# Substitutions in an antibody Fv against a Blautia argi HTH LytTR-type domain-containing protein

The target was an HTH LytTR-type domain-containing protein from Blautia argi.

Target sequence (residues named without a prefix): MKWIETYQRKTLISTINGKYISGTTMKEHIERLHNSGFVQVHSSYIVNLEYIRNITGNTITLRDGEIIPISKKRKREFLNTIEQFYNTKIVSL

Starting Fv (heavy chain H: and light chain L:, each numbered sequentially): VH: EVQLVESGGGLVQPKGSLKLSCAASGFTFSNFDMNWVRQAPGKGLEWVARIGSNIGNYVTYYADSVKDRFTISRDDSQSMLYLQMNNLKTEDTAMYYCVRNNFDYWGQGTSVTVSS VL: DIQMTQSPASLSASVGETVTITCRASGNIFNRVAWFQQKQGKSPQLLVYNARFLADGVPSRFSGSGSGTQYSLKINSLQPEDFGSYYCQHYEGERYTFGGGTKLEIK

The predicted pose of the binder on its target:
Amino acid sequence: MKWIETYQRKTLISTINGKYISGTTMKEHIERLHNSGFVQVHSSYIVNLEYIRNITGNTITLRDGEIIPISKKRKREFLNTIEQFYNTKIVSL
Amino acid sequence: EVQLVESGGGLVQPKGSLKLSCAASGFTFSNFDMNWVRQAPGKGLEWVARIGSNIGNYVTYYADSVKDRFTISRDDSQSMLYLQMNNLKTEDTAMYYCVRNNFDYWGQGTSVTVSS
Amino acid sequence: DIQMTQSPASLSASVGETVTITCRASGNIFNRVAWFQQKQGKSPQLLVYNARFLADGVPSRFSGSGSGTQYSLKINSLQPEDFGSYYCQHYEGERYTFGGGTKLEIK
């Protein structure tokens, strides 16, 4: 699973195998994905940290070229999470 | 301030070759995917090629119209993007733009004319 | 491949009017649409990405909307600097397709 976004009053789950519309809410996805390498970066987006290619200003580019906005109020917390995630991953290897 | 400056355009004969350059400044060039986009005189925009950043292992992508004739490359130590254009055709006549990542910054373009 | 059909091809309007430009995709593109403005003699500039988010520095009189196969760019209260050409763009899997463009002229 690469990322989740709001779409047509539902959520759209983007995976390696394709895109799937889900009746599960963003709140339910956040709760289910707690401590799993997924972070909500915008009210409309939850992203897999392993799929981030770069971060520029208030946007994220994913490994497949997708553009994801970062909400202004979430940016600082998100950057801290990214730093901890990569440090933890390096130690685990 | 982000700047992208293209160069190397000019007049060239069909079946000829030309190499375009783009000098980047004002950002960490190696962190960004880069693109070439072209615009024929009086026509719309056409995406040409993309090259991945350092993290993306510099993977390249091409429009079908230029595949096997054009080669996108980069030199991160000099913050330069390149487009090697071979076997040029009259339909390659266009303004060529250097474009950052998610199309958020565009250079001013360099003009290429392919004519006998 | 997804084709993007942009309409109208040209549009005349007066300062202060509201205009809407439409882009139709040949299949569902899941909001993967960007909009660009190109003033005459200038490079294009990004206005909107992911169908609805304004790029940095873009005035709030611009807005994007749509879902599925049909997407729109709306310009409220046209200003003199808004005249030029507008392009939609679809993106998927590191491939990019521009619409044919809309020329917006002063009436």

All structures and binding outcomes here were predicted by computer, and none was measured in an experiment.

## H:N31D and H:N101Y

The H:N31D, H:N101Y variant was predicted to bind on par with the starting design, which remained the incumbent. In CDR-H1, the backbone hydrogen bond from H:31 moved from target Asn54 to Arg53. In CDR-H3, H:Asn101 had hydrogen-bonded to Thr61, whereas the tyrosine packed against Thr61 and Gly65 and bonded to the Gly65 backbone. These exchanges apparently brought no net gain.

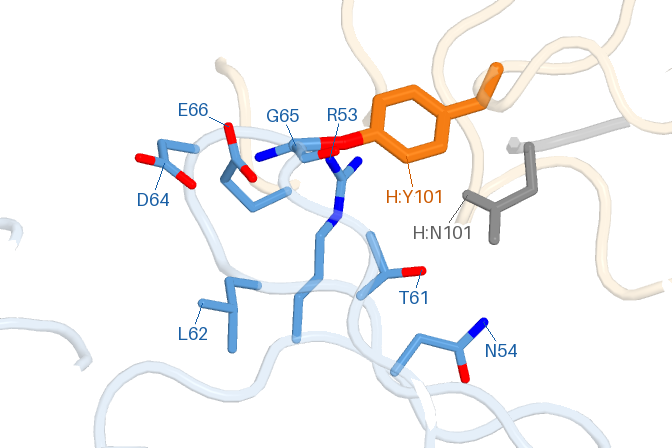
H:N101Y near Thr61 and Gly65, with the old side chain gray, the new one orange and target residues blue. Only one of the repeated predictions is pictured each time, with dashes for its possible hydrogen bonds; the discussion ignores those that don't recur across predictions.

## L:R32Q

L:R32Q was computed to be unfavorable and was discarded. L:Arg32, in CDR-L1, had formed salt bridges with Glu5 and Glu66, despite lying near the positive Lys19. With glutamine, the complex could not be modelled reliably. A neutral amide can hydrogen-bond but cannot balance acidic groups, so the charge probably mattered.

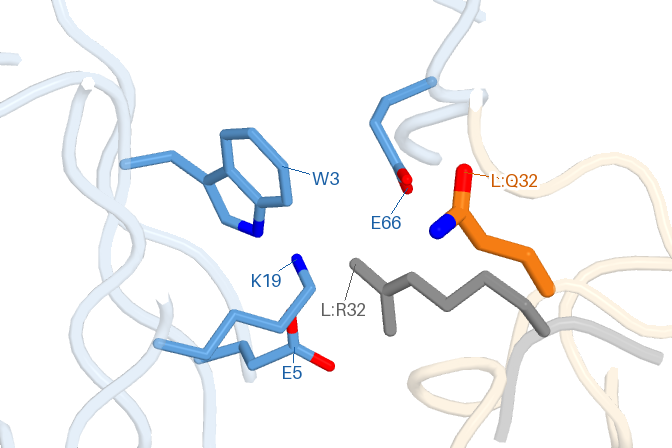
L:R32Q overlaid on the incumbent's pose, with Trp3, Glu5, Lys19 and Glu66.

## H:N31D and L:F30W

Against the target, the H:N31D, L:F30W variant performed better in prediction and became the incumbent. L:Phe30, in CDR-L1, had rested against Tyr7, Leu12 and Lys19, and the larger tryptophan also reached Ile21. H:Asp31 only grazed Asn54, losing the backbone hydrogen bond, and the L:Gly68 backbone bond to Tyr7 disappeared too. Broader hydrophobic coverage may have helped, but the credit could not be divided between the substitutions.

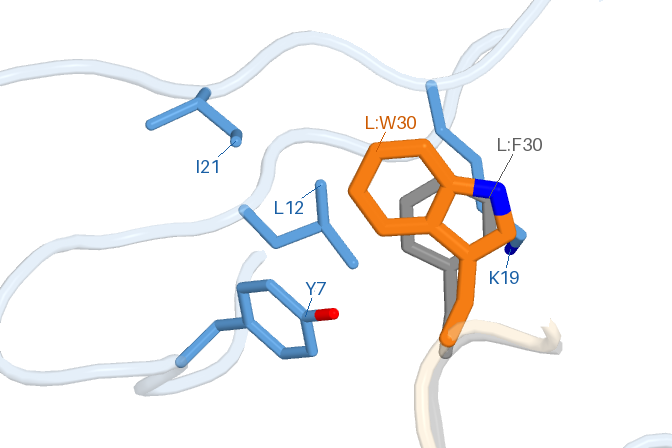
L:F30W with Tyr7, Leu12, Lys19 and Ile21.

## H:D33L and L:R32D

The H:D33L, L:R32D variant was expected to bind far more weakly than the incumbent and was dropped. It gave no trustworthy pose. Leucine could not continue the salt bridge from H:Asp33 to Arg53, and aspartate at L:32 would put a negative charge beside Glu5 and Glu66. Either change could have done harm.

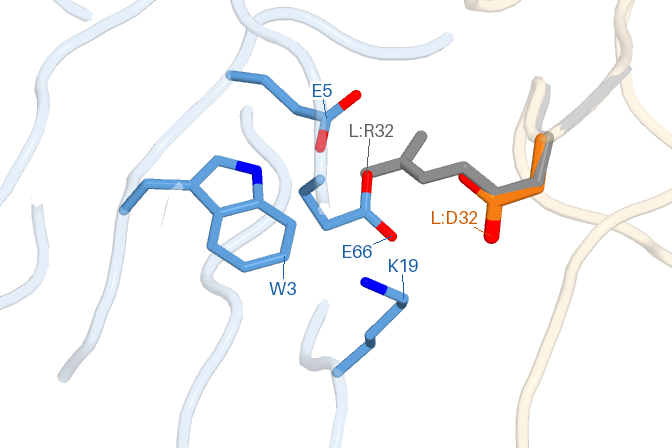
L:R32D superimposed on the incumbent's pose, with Glu5, Lys19 and Glu66.

## L:W30F

The reversion L:W30F had little predicted effect, so the incumbent kept its tryptophan. Phenylalanine gave up Ile21 but still covered Tyr7, Leu12 and Lys19, and the L:Gly68 bond to Tyr7 returned. Either ring seemed adequate, which cautioned against attributing the earlier gain to tryptophan alone.

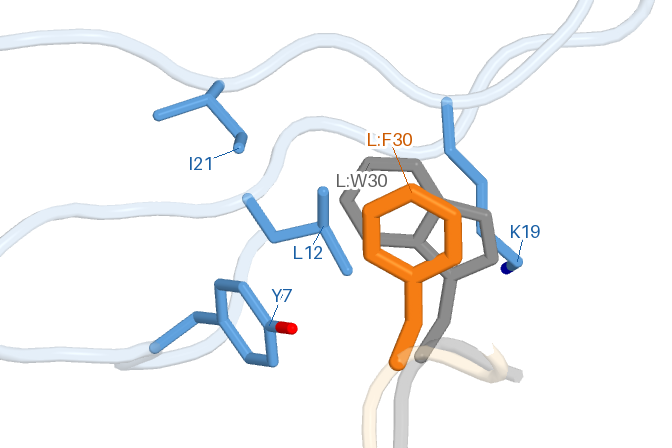
L:W30F beside Tyr7, Leu12, Lys19 and Ile21.

## H:G56M

The H:G56M variant outperformed the incumbent in the model and replaced it. H:Gly56, in CDR-H2, had made no lasting contact with the target. Methionine packed against Arg53 and Arg63, and H:Asp31 gained a backbone hydrogen bond to Asn54. Arginine has a nonpolar stem beneath its charged tip, and a flexible hydrophobic side chain plausibly made use of that surface.

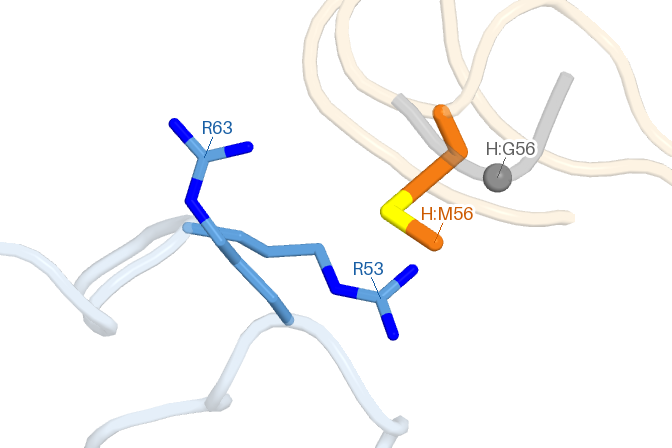
H:G56M with Arg53 and Arg63.

## L:R52S and L:E94D

The L:R52S, L:E94D variant was predicted to match the incumbent and was not adopted. Serine at L:52, in CDR-L2, lost the arginine's hydrogen bonds to Thr6 and Ser44. In CDR-L3, the shorter aspartate kept the glutamate's salt bridge to Arg53 but not its bond to the Gly65 backbone. The H:Asp31 backbone bond to Asn54 also vanished. These hydrogen bonds appeared to contribute little.

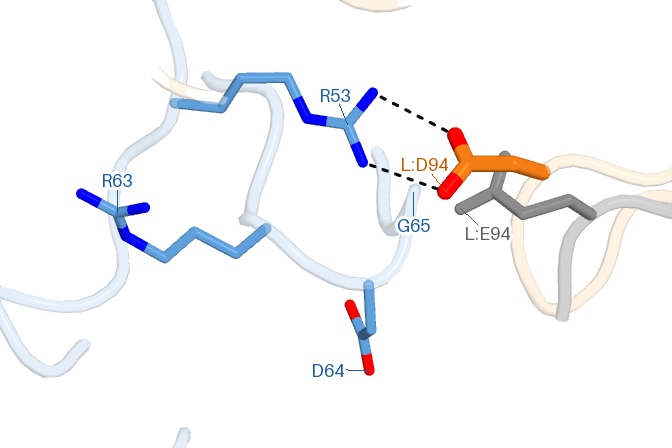
L:E94D with Arg53, Arg63, Asp64 and Gly65.

## L:R32I and L:R52F

Combining L:R32I with L:R52F was computed to be highly unfavorable, and the incumbent stood. No dependable pose emerged. Neither hydrophobic side chain could supply the old polar contacts, from L:32 to Glu5 and Glu66 or from L:52 to Thr6 and Ser44. Since serine had been tolerated at L:52, the lost salt bridges were the likelier cause, although the bulky ring may have contributed.

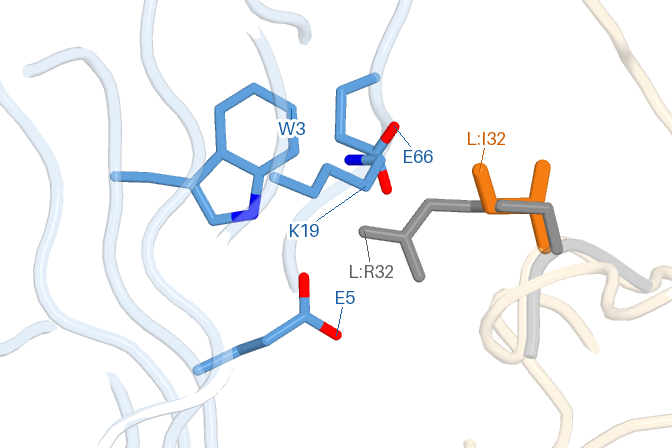
L:R32I laid over the incumbent's pose, with Glu5, Lys19 and Glu66.

## L:W30Y and L:N50H

Against the target, the L:W30Y, L:N50H variant performed far worse in prediction and was rejected. Tyrosine preserved the packing on Tyr7, Leu12 and Lys19. In CDR-L2, L:Asn50 had hydrogen-bonded to Tyr45 and the Ile67 backbone. Histidine bonded to Glu5 and Tyr45 and packed against the latter, but lost Ile67. Elsewhere, L:Gly68 regained its bond to Tyr7, while L:Asp56 lost its bond to Asn58.

Losing the Ile67 backbone bond was a plausible explanation, though neither substitution was tested alone.

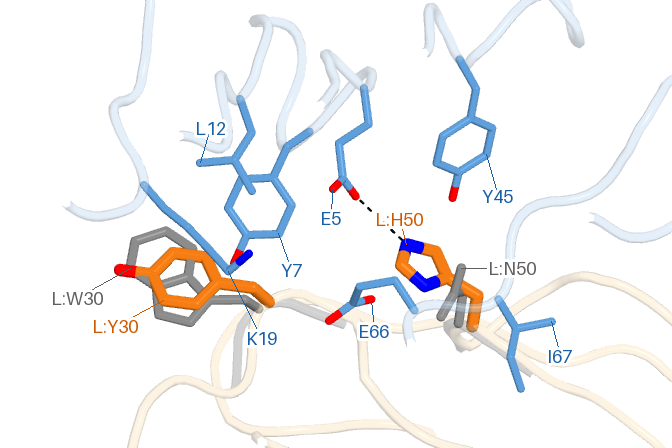
L:W30Y and L:N50H with Glu5, Tyr7, Leu12, Lys19, Tyr45 and Ile67.

## H:N102R and L:D56E

The H:N102R, L:D56E variant was expected to bind far more strongly and became the incumbent. H:Asn102, in CDR-H3, had packed against Ile67. Arginine kept that contact, extended along Gly65 and hydrogen-bonded to the Asp64 backbone. In CDR-L2, L:Glu56 only brushed Asn58, which the aspartate had packed against and bonded to.

CDR-H1 contacts shifted as well. H:Asp31 gained packing and a salt bridge with Arg53, and a new hydrogen bond to Asn54 replaced its backbone one. H:Asp33 lost its bridge to Arg53, and H:Phe32 left Thr56. The arginine's reach and this rearrangement could explain the gain, but the substitutions were not separated.

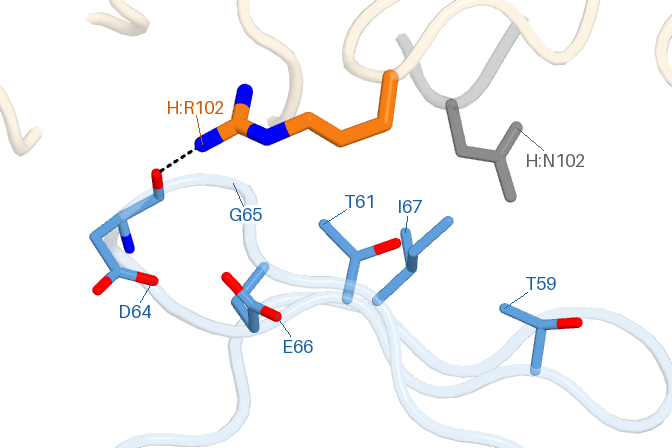
H:N102R with Asp64, Gly65, Glu66 and Ile67.

## H:D31G and L:R52Y

H:D31G with L:R52Y was strongly unfavorable in the model and was set aside. Glycine barely reached Arg53, giving up the aspartate's salt bridge there and its hydrogen bond to Asn54. L:Tyr52 made no stable contact in place of the bonds to Thr6 and Ser44, and H:Met56 lost Arg63. The L:52 bonds had seemed dispensable before, so suspicion fell mainly on removing H:Asp31, without clearing the tyrosine.

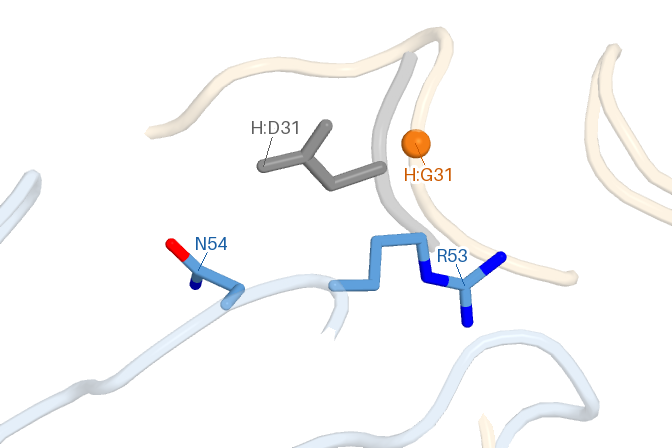
H:D31G with Arg53 and Asn54.

## L:R32D and L:Y49R

The L:R32D, L:Y49R variant fell far below the incumbent in predicted binding and was discarded. Its placement on the target was uncertain. Aspartate again reversed the charge facing Glu5 and Glu66. The framework residue L:Tyr49 had lain against Ile67 and Pro69, a nonpolar surface likely to suit a ring better than a charged arginine.

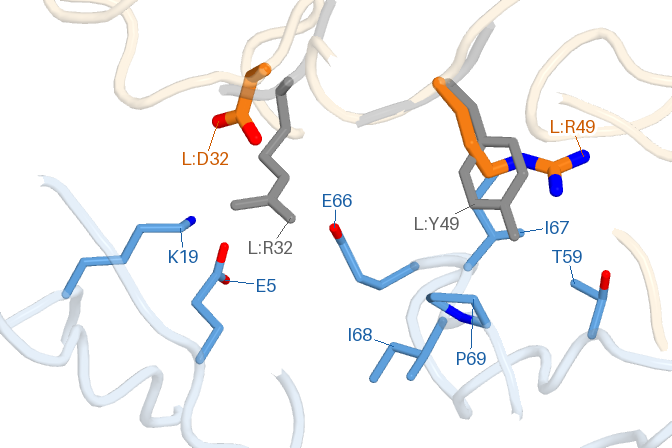
L:R32D and L:Y49R overlaid on the incumbent's pose, with Glu5, Glu66, Ile67 and Pro69.

## H:D33N and L:Y49N

The H:D33N, L:Y49N variant was predicted to bind much more weakly, leaving the incumbent unchanged. It yielded no reliable pose. By then H:Asp33 only skimmed Asp64 and Gly65, so neutralizing it looked the milder change. Replacing the ring over Ile67 and Pro69 with a small polar amide was probably more costly.

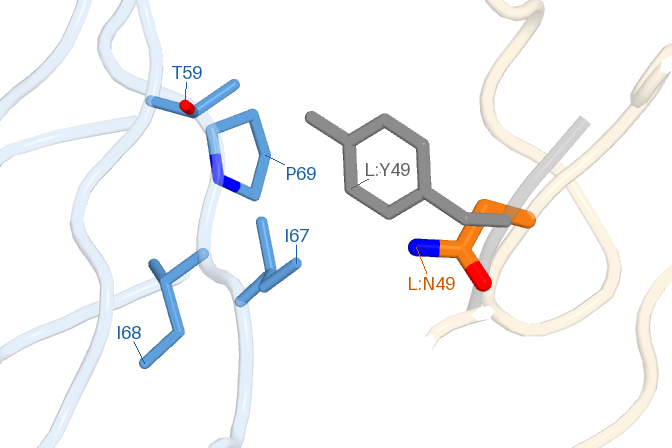
L:Y49N with Thr59, Ile67, Ile68 and Pro69.

## H:I55D

H:I55D was computed to be roughly neutral and was not carried forward. Like the isoleucine in CDR-H2, aspartate packed against Arg53 and Arg63, but it formed no salt bridge with either. H:Asn54 lost its hydrogen bond to Arg53, and H:Met56 lost its packing on Arg63. Placing an acid near arginines was evidently not enough to improve the prediction.

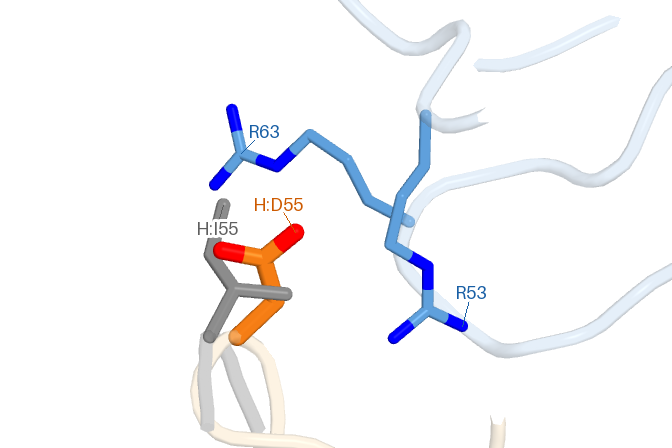
H:I55D with Arg53 and Arg63.

## L:Y49S

Against the target, the L:Y49S variant performed far worse in prediction and was dropped. The model could not place it with confidence. Serine retained a hydroxyl group but had no ring to cover Ile67 and Pro69. As a lone substitution, it supported the inference that losing this packing had also hurt the arginine and asparagine variants.

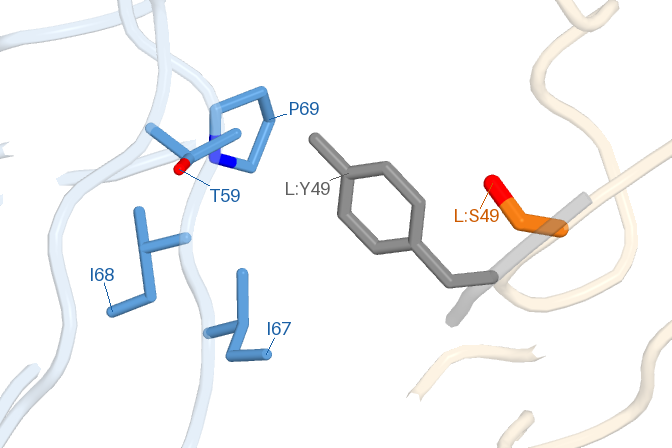
L:Y49S beside Thr59, Ile67, Ile68 and Pro69.

## H:F32Y and L:R32W

The H:F32Y, L:R32W variant was expected to show far weaker binding and was rejected. No credible pose was found. H:Phe32 had packed against Asn54 and Thr61, and tyrosine added only a hydroxyl. Tryptophan at L:32 offered bulk but no charge for Glu5 and Glu66, making it the more probable cause.

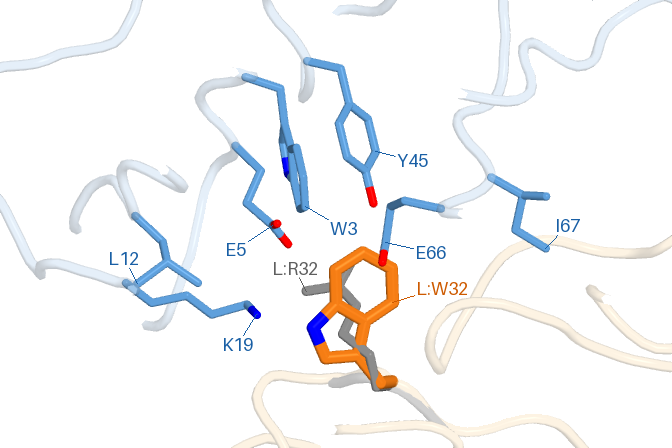
L:R32W placed on the incumbent's pose, with Glu5, Lys19, Tyr45 and Glu66.

## H:N101G

H:N101G was unfavorable in the model, so asparagine stayed. H:Asn101 had by then been packing against Gly65 and hydrogen-bonding to its backbone. Glycine held no consistent contact, and H:Met56 lost Arg63. The tyrosine tolerated earlier had also engaged Gly65, suggesting that this position needed a side chain able to reach it.

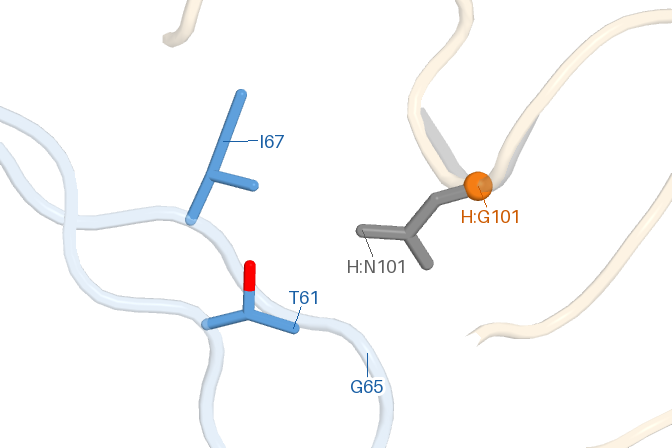
H:N101G with Thr61, Gly65 and Ile67.

## H:F32Q and L:N50W

The H:F32Q, L:N50W variant performed far worse than the incumbent in prediction and was not kept. Its pose was too uncertain to interpret. Glutamine removed the ring lying against Asn54 and Thr61, while tryptophan was unlikely to reproduce the compact hydrogen bonding of L:Asn50 to Tyr45 and Ile67. The result echoed the histidine variant, though either substitution could have been responsible.

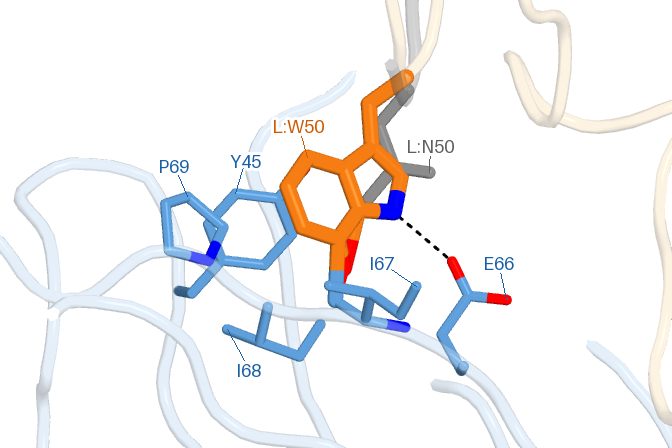
L:N50W with Tyr45, Glu66, Ile67, Ile68 and Pro69.

## The final design and what the target favored

The best design carried H:N31D, H:G56M, H:N102R, L:F30W and L:D56E. It was predicted to bind far better than the starting Fv, with a confidently modelled interface.

Final sequence: VH: EVQLVESGGGLVQPKGSLKLSCAASGFTFSDFDMNWVRQAPGKGLEWVARIGSNIMNYVTYYADSVKDRFTISRDDSQSMLYLQMNNLKTEDTAMYYCVRNRFDYWGQGTSVTVSS VL: DIQMTQSPASLSASVGETVTITCRASGNIWNRVAWFQQKQGKSPQLLVYNARFLAEGVPSRFSGSGSGTQYSLKINSLQPEDFGSYYCQHYEGERYTFGGGTKLEIK

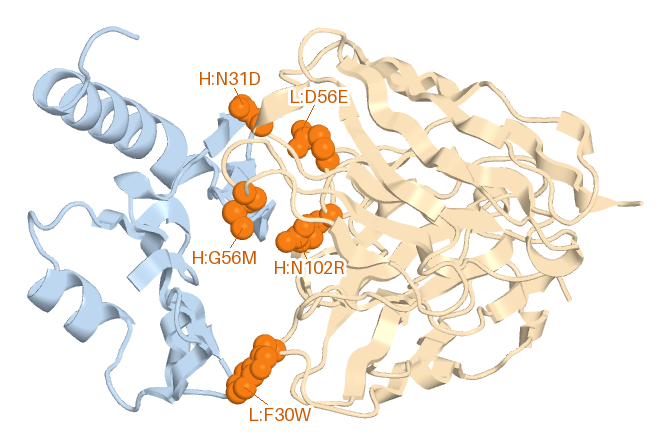
The final complex, with the target pale blue, the binder pale orange and side chains that differ from the start as orange spheres.

On the light chain, the predictions favored arginine at L:32 to pair with Glu5 and Glu66, and tyrosine at L:49 to cover Ile67 and Pro69. Each was supported by a single substitution. They also favored an aromatic ring at L:30, either tryptophan or phenylalanine, over Tyr7, Leu12 and Lys19. Evidence from paired substitutions pointed to a compact amide at L:50, bonding to Tyr45 and the Ile67 backbone.

On the heavy chain, they favored methionine over glycine at H:56, near Arg63, and a side chain at H:101 that could hydrogen-bond to the Gly65 backbone. Aspartate at H:31, facing Arg53 and Asn54, and a long arginine at H:102, reaching the Asp64 backbone, also appeared useful, though their evidence came largely from paired substitutions.

The predictions argued against removing or reversing the charge at L:32, putting small polar residues at L:49, and trimming H:101 to glycine. Less certainly, they disfavored glycine at H:31 and rings at L:50 or L:52. Serine at L:52 and aspartate at H:55 or L:94 were tolerated but brought no predicted gain.